# Tuning a minibinder against a Pontixanthobacter monooxygenase

The target was an antibiotic biosynthesis monooxygenase from Pontixanthobacter: MITVIGKIKLPVDQVEKAREALVKAVAATRAEEGCIEYNFAEDVTEPGVLRISEVWDSKERLAPHFKSAHMVEFMTVAATLDVTERKVTMYEVSGSTPL

The starting design was an 85-residue minibinder: GGFGGFFVDKFLETFVKDYARKNKKLRRLKREVKKKGKATLEFFKLQDEFFDRVDEKKDTFKSKEEYEEWKIEVLIEFLEKVLKQ

The two are predicted to dock like this:
């Protein structure tokens, strides 16, 4: 089991375009086998900042995720966005509360 | 940069970080890809090939140590190709 925590910062005027594309990508990702959580959230105190949280039953699930039609489609829109800050960390989790 | 760089960083964080702690060349390559790497069609093609190679071979090694040494070599090859694009 892994948790992925991330941050991206966009120009404020690009957030709506990102949001529109992310709604579809997030819905499709949540339906993937092994996806436990997949979230993009706007930071209420930092305009243009999106906070990312993901939980997958294994890190190997990220291979079919990166190859998925919905992620390939999202990357087309993502190429038009100007990210000014980005950070991501993966944590391996040995124990958690049962789901 | 760009939003695609987040996905490059996610790959490095997920599949490279722990091996880079064990191998000086891989640590250098990870740092260079993080600085220069772009989420191009070639990057995603190379990433797909990496995952396919690992999936095909993961159960063929005599020990975990041999698998991990091989995986470090494959990661080096992959990151070198990413830097050449």
């Amino acid at each position: 089991m892994i948790t992925v925590i991330g941050k991206i910062k966009l120009p404020v005027d690009q957030v709506e375009k990102a949001r529109e594309a992310l709604v579809k990508a997030v819905a499709a990702t949540r339906a993937e086998e092994g996806c436990i959580e997949y979230n993009f959230a706007e930071d209420v105190t930092e305009p243009g900042v999106l906070r990312i949280s993901e939980v997958w039953d294994s890190k190997e699930r990220l291979a079919p995720h990166f190859k998925s039609a919905h992620m390939v489609e999202f990357m087309t829109v993502a190429a038009t966005l100007d990210v000014t800050e980005r950070k991501v960390t993966m944590y391996e989790v040995s124990g958690s509360t049962p789901l | 940069g760009g939003f695609g760089g987040f996905f490059v960083d996610k790959f490095l964080e997920t599949f490279v970080k722990d091996y880079a702690r064990k191998n000086k060349k891989l640590r250098r390559l990870k740092r260079e890809v993080k600085k220069k790497g772009k989420a191009t069609l070639e990057f995603f093609k190379l990433q797909d090939e990496f995952f396919d190679r690992v999936d095909e071979k993961k159960d063929t090694f005599k020990s975990k140590e041999e698998y991990e040494e091989w995986k470090i070599e494959v990661l080096i090859e992959f990151l070198e190709k990413v830097l050449k694009q």

The site spanned strands and helices of the target. The binder's first helix lay against a largely nonpolar surface that included target Ile8, Ile52, Leu62, Phe66 and Phe74, with the charged Glu54 and Arg86 close by. Its third helix met the target around Phe66, Lys67 and Met75.

All structures and binding changes here were computed rather than measured. Each step mutated the best design so far, called the reference, and was judged against it.

## Step 1: K10M, T14R and F15N

When the binder took on K10M, T14R and F15N, its predicted engagement with the target was severely impaired. Binder Lys10 had formed a salt bridge with target Glu54, and all three original residues had touched target Leu62. The variant could not be placed reliably, and no single mutation could be blamed. The starting design remained the reference.

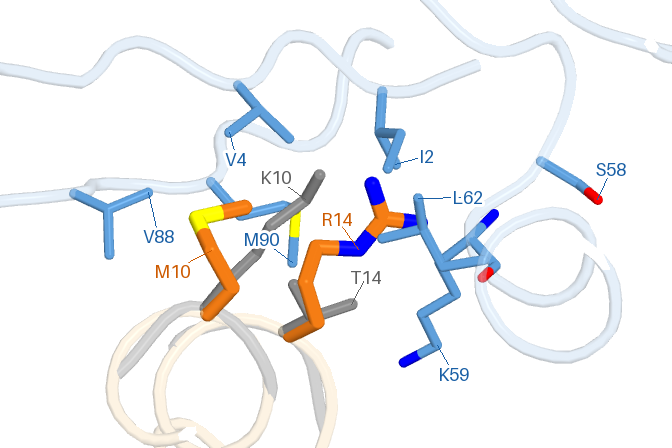
K10M and T14R are overlaid on the earlier pose near target Val4, Lys59, Leu62 and Met90, with old side chains gray, new ones orange and target residues blue. These views use one predicted model apiece and draw its polar contacts as dashes; only those that persist from model to model count as bonds in the text.

## Step 2: D9F

With D9F applied, binding was expected to weaken. Binder Asp9 had formed a salt bridge with target Arg86, which an uncharged ring cannot do. Losing that pairing was a plausible cause, although the variant had no dependable pose to confirm it. The mutation was dropped.

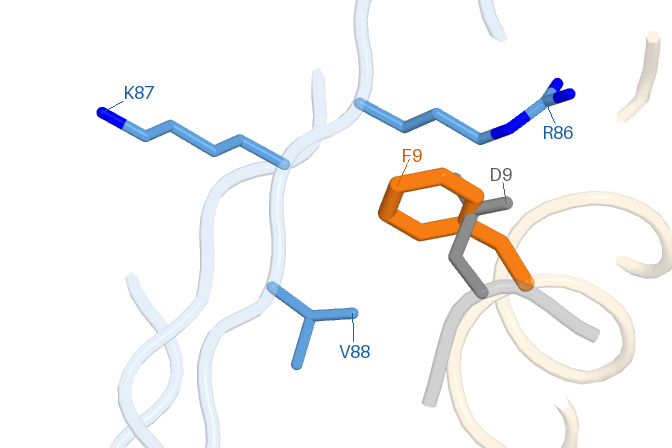
D9F is shown with target Arg86, Lys87 and Val88.

## Step 3: F6H and F44R

Adding F6H and F44R made predicted binding much weaker. Binder Phe6 had rested on target Ile8, Ile52, Arg86 and Val88, and binder Phe44 on target Met75. Both mutations brought polar groups to mostly oily contacts, but the new arrangement was too uncertain to show which mattered. The pair was discarded.

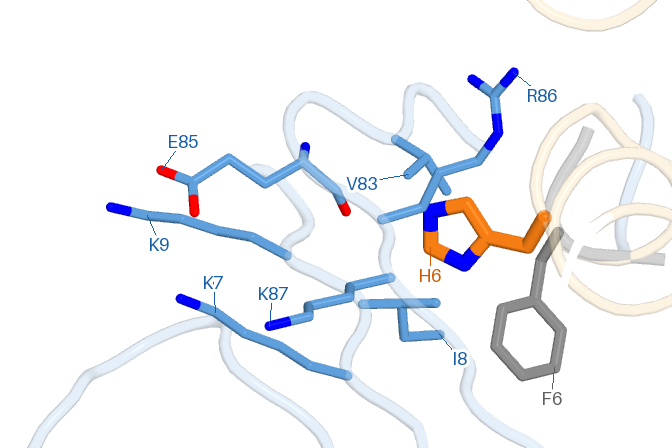
F6H is overlaid on the earlier pose beside target Ile8, Val83 and Arg86.

## Step 4: T14F

With T14F, modelled binding held about steady against the reference. Binder Thr14 had touched only target Leu62, whereas the ring also reached Val4, Phe66 and Met90. Meanwhile, binder Lys10 lost target Leu62 and binder Phe15 lost target Lys59, so the extra bulk may have gained contact at its neighbours' expense. Threonine stayed.

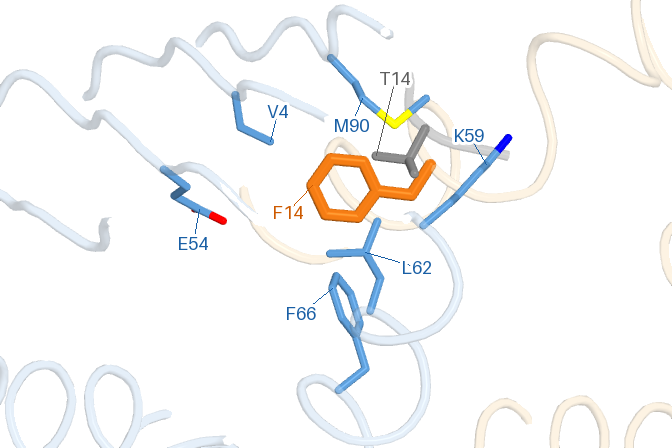
T14F is shown among target Val4, Leu62, Phe66 and Met90.

## Step 5: F7I, E13F and F51L

Once F7I, E13F and F51L were made, the binder was predicted to bind far worse. Binder Phe7 had nestled against target Met71, Phe74 and Met75, binder Glu13 along target Val88 to Met90, and binder Phe51 against target Ala63 and Phe66. Replacing two rings with smaller side chains may have left gaps, but no reliable pose emerged and E13F could also have contributed. None was kept.

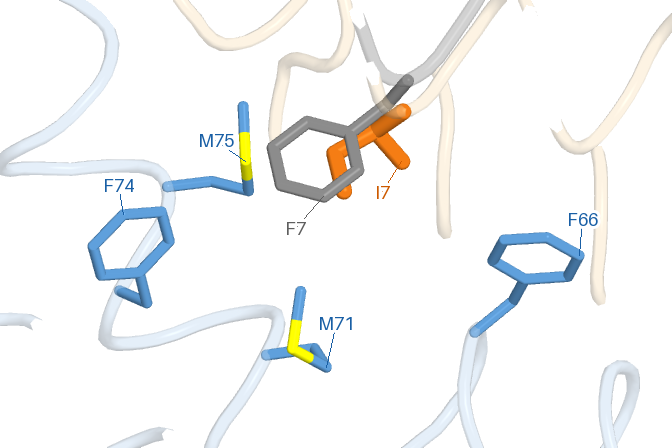
F7I is shown with target Phe66, Met71, Phe74 and Met75.

## Step 6: F6H and F44Y

F6H with F44Y amounted to a roughly neutral change in predicted binding. Binder His6 kept target Ile8, Ile52 and Val88 while letting go of Arg86, and binder Tyr44 still met target Met75. The reference did not change.

This variant differed from that of step 3 only at binder position 44, which pointed to arginine as the problem there. A charged group probably suited the methionine surface less well than a ring did.

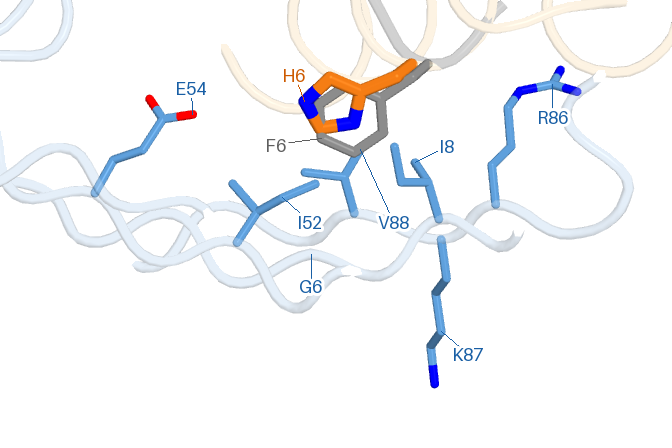
F6H is shown with target Ile8, Ile52, Arg86 and Val88.

## Step 7: K10N

When the binder took on K10N, its computed engagement was impaired. Besides pairing with target Glu54, binder Lys10 had leaned on target Leu62 and Phe66. Short, polar asparagine lacks lysine's long hydrocarbon stem and may have covered that patch poorly, though its placement was uncertain. The mutation was set aside.

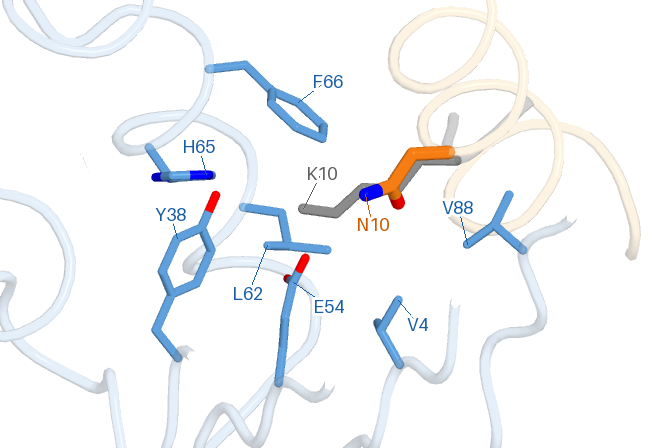
K10N is shown near target Glu54, Leu62 and Phe66.

## Step 8: F3L and F44V

With F3L and F44V applied, binding was expected to persist largely unchanged. Binder Leu3 stayed in the pocket lined by target Ile8, Phe74, Ala78, Leu81 and Val83, but no longer reached Phe40. Binder Val44 touched target Val72 instead of Met75. Smaller nonpolar residues thus seemed tolerable at these positions, but the reference stood.

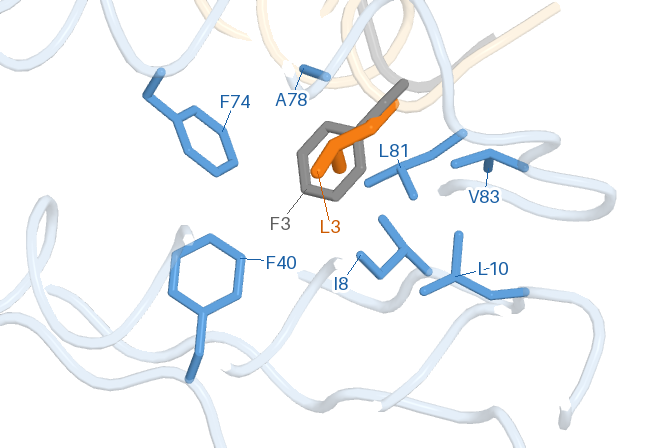
F3L is shown among target Ile8, Phe40, Phe74, Leu81 and Val83.

## Step 9: F3W and F6Y

Adding F3W and F6Y made predicted binding tighter. Binder Trp3 kept the old pocket contacts and extended to target Leu10, Ala18, Leu22 and Leu50. Binder Tyr6 retained phenylalanine's partners and added target Gly6. Fuller packing was a likely explanation, though neither mutation was tested alone. Both entered the new reference.

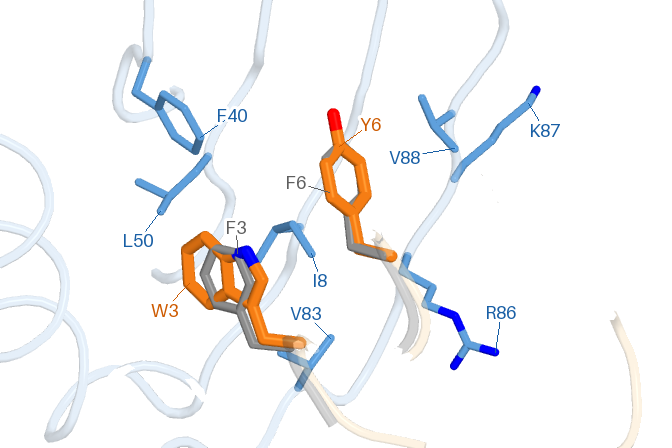
F3W and F6Y are shown with target Ile8, Phe40, Leu50, Arg86 and Val88.

## Step 10: Q47M

With Q47M, modelled binding improved over the reference. Both the old and new side chains lay against target Phe66, while binder Phe7 lost touch with target Met71 and Phe74, so the contacts alone did not explain the gain. Methionine's flexible, nonpolar chain may simply have suited the ring better than an amide. It was carried forward.

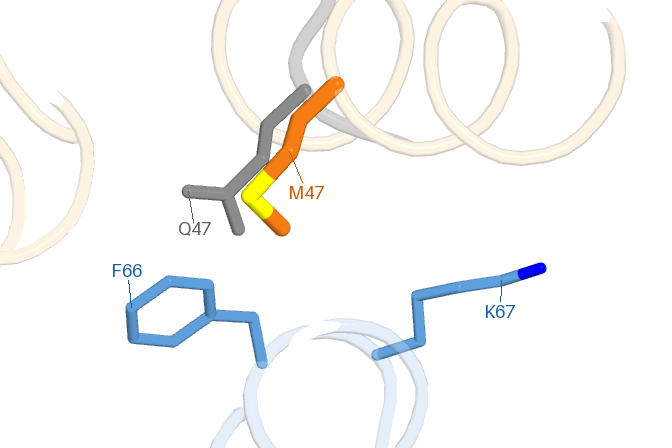
Q47M is shown beside target Phe66 and Lys67.

## Step 11: W3F, G4L and D48N

Once W3F, G4L and D48N were made, the binder was predicted to bind better. Binder Gly4 had only grazed target Met75, whereas leucine covered Met75, Ala78 and Ala79, a nonpolar helix face. The restored binder Phe3 gave up target Leu22 and Leu50, binder Asn48 stayed against target Lys67, and binder Phe7 regained target Met71 and Phe74. This step alone could not divide the credit, and all three mutations were kept.

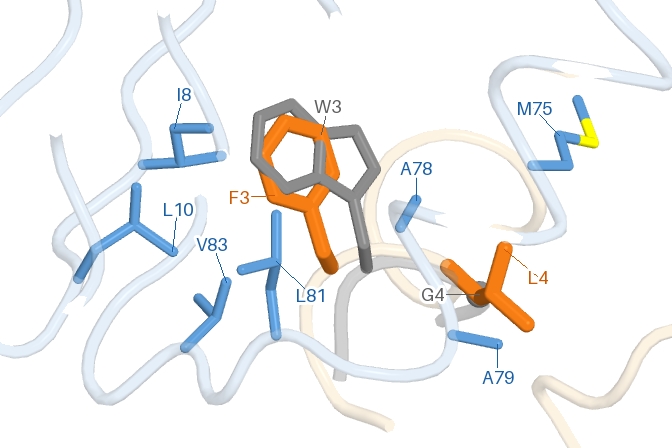
W3F and G4L are shown with target Ile8, Met75, Ala78 and Ala79.

## Step 12: K10L

K10L was an upgrade to predicted binding. Binder Leu10 kept the contacts with target Leu62 and Phe66 but gave up the salt bridge to target Glu54, which gained a hydrogen bond from binder Tyr6.

Read alongside K10N, this suggested that nonpolar coverage mattered more here than charge. The tyrosine, absent in step 7, may also have made the salt bridge easier to spare. Leucine joined the reference.

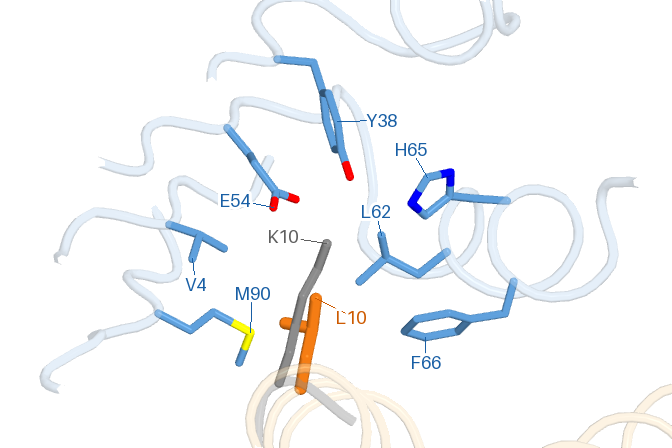
K10L is shown near target Val4, Glu54, Leu62 and Phe66.

## Step 13: F3I, F7A and N48R

When the binder took on F3I, F7A and N48R, its predicted engagement was impaired. Binder Ile3 fell short of target Leu10, Phe40 and Leu81. Binder Ala7 kept target Phe66 but lost Met71, Phe74 and Met75, while binder Arg48 touched target Val72 as well as Lys67. The lost aromatic packing probably outweighed any gains, and the reference was retained.

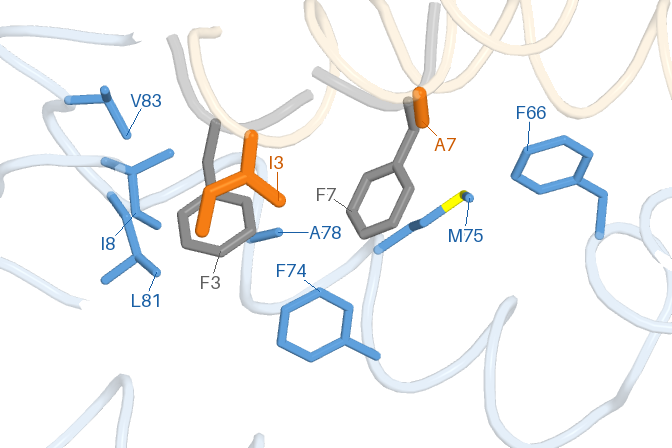
F3I and F7A are shown with target Ile8, Phe66, Phe74, Met75 and Leu81.

## Step 14: L4G

With L4G applied, binding was expected to weaken sharply. Back as glycine, binder position 4 lost target Ala78 and Ala79 and scarcely brushed Met75. This reversal isolated one mutation from step 11 and showed the leucine's importance in this design. It probably helped by burying nonpolar surface, and perhaps by steadying the helix, which glycine tends to loosen. Leucine stayed.

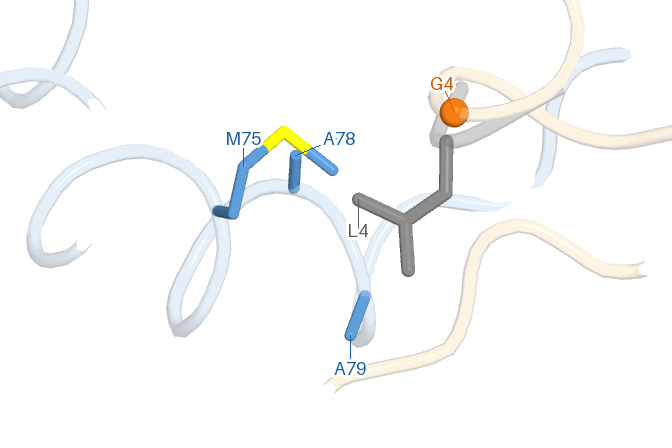
L4G is shown beside target Met75, Ala78 and Ala79.

## Step 15: F15W and D52E

Adding F15W and D52E made computed binding much weaker. Binder Phe15 had touched target Leu62, Ala63 and Phe66, but tryptophan kept only Ala63. Binder Glu52 did not maintain aspartate's salt bridge to target Lys67, and binder Phe51 lost target Phe66. Both mutations preserved chemical class while adding size, suggesting a problem of fit at one or both positions. Neither was adopted.

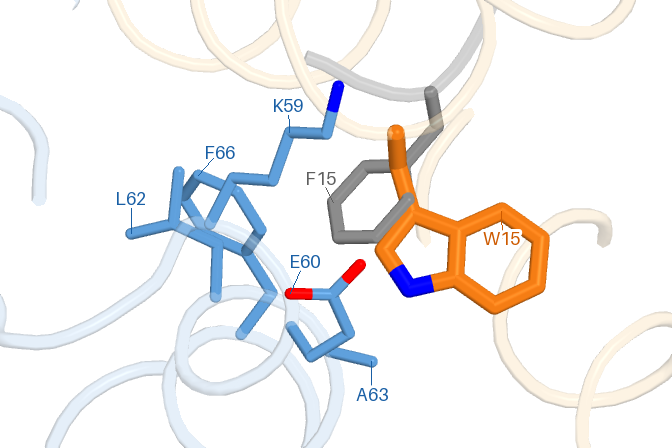
F15W is shown with target Leu62, Ala63 and Phe66.

## Step 16: G5P and F15L

With G5P and F15L, modelled binding deteriorated against the reference. Binder Leu15 kept the same partners as phenylalanine. A backbone hydrogen bond to target Arg86 appeared at binder Pro5 as the one from binder Gly2 vanished, and binder Asn48 lost target Lys67. Proline may have distorted the start of the helix, or leucine may have packed less fully, but the contacts did not settle it. The pair was dropped.

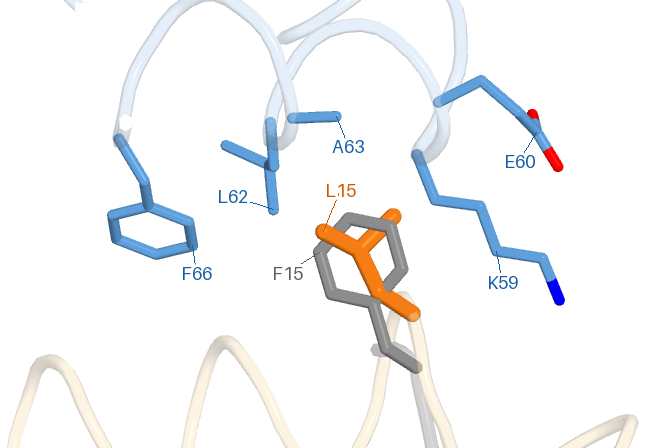
F15L is shown with target Lys59, Leu62, Ala63 and Phe66.

## The final design

The best design was the reference set in step 12. It carried G4L, F6Y, K10L, Q47M and D48N, and was predicted to bind far better than the start, with a confidently modelled interface.

Its sequence was: GGFLGYFVDLFLETFVKDYARKNKKLRRLKREVKKKGKATLEFFKLMNEFFDRVDEKKDTFKSKEEYEEWKIEVLIEFLEKVLKQ

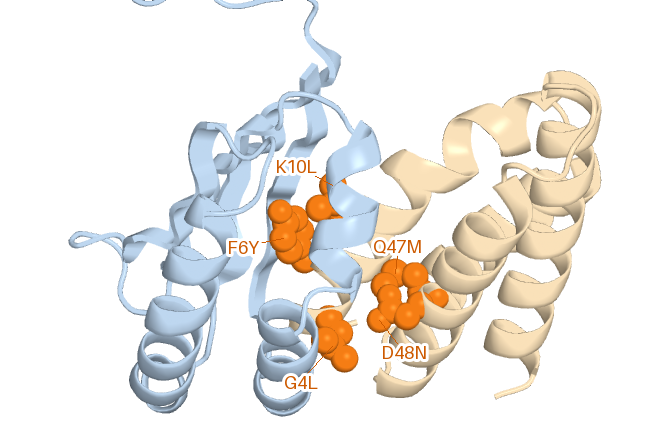
The final complex is shown with the target pale blue, the binder pale orange and side chains that differ from the start as orange spheres.

## What this target wants from a binder

The predictions favored a broad nonpolar face on the binder's first helix. Position 3 suited a sizeable hydrophobic residue in the pocket around target Ile8 and Phe74, with phenylalanine, tryptophan and leucine all accommodated. Leucine was favored at binder position 4, over target Met75, Ala78 and Ala79, and at binder position 10, against target Leu62 and Phe66. Binder Tyr6 combined packing with a hydrogen bond to target Glu54. On the binder's third helix, methionine was preferred to glutamine at 47, while 44 accepted phenylalanine, tyrosine or valine.

They also favored keeping binder Phe7, Phe15 and Phe51, along with Asp52 opposite target Lys67, although these were only ever changed alongside other residues. Binder Asp9, opposite target Arg86, had the support of a single-mutation test.

The clearest things to avoid in the binder were glycine at 4, phenylalanine at 9, asparagine at 10 and arginine at 44. Extra bulk alone was no guarantee: the predicted gains generally came where nonpolar side chains fitted nonpolar surface and nearby target charges still had a partner.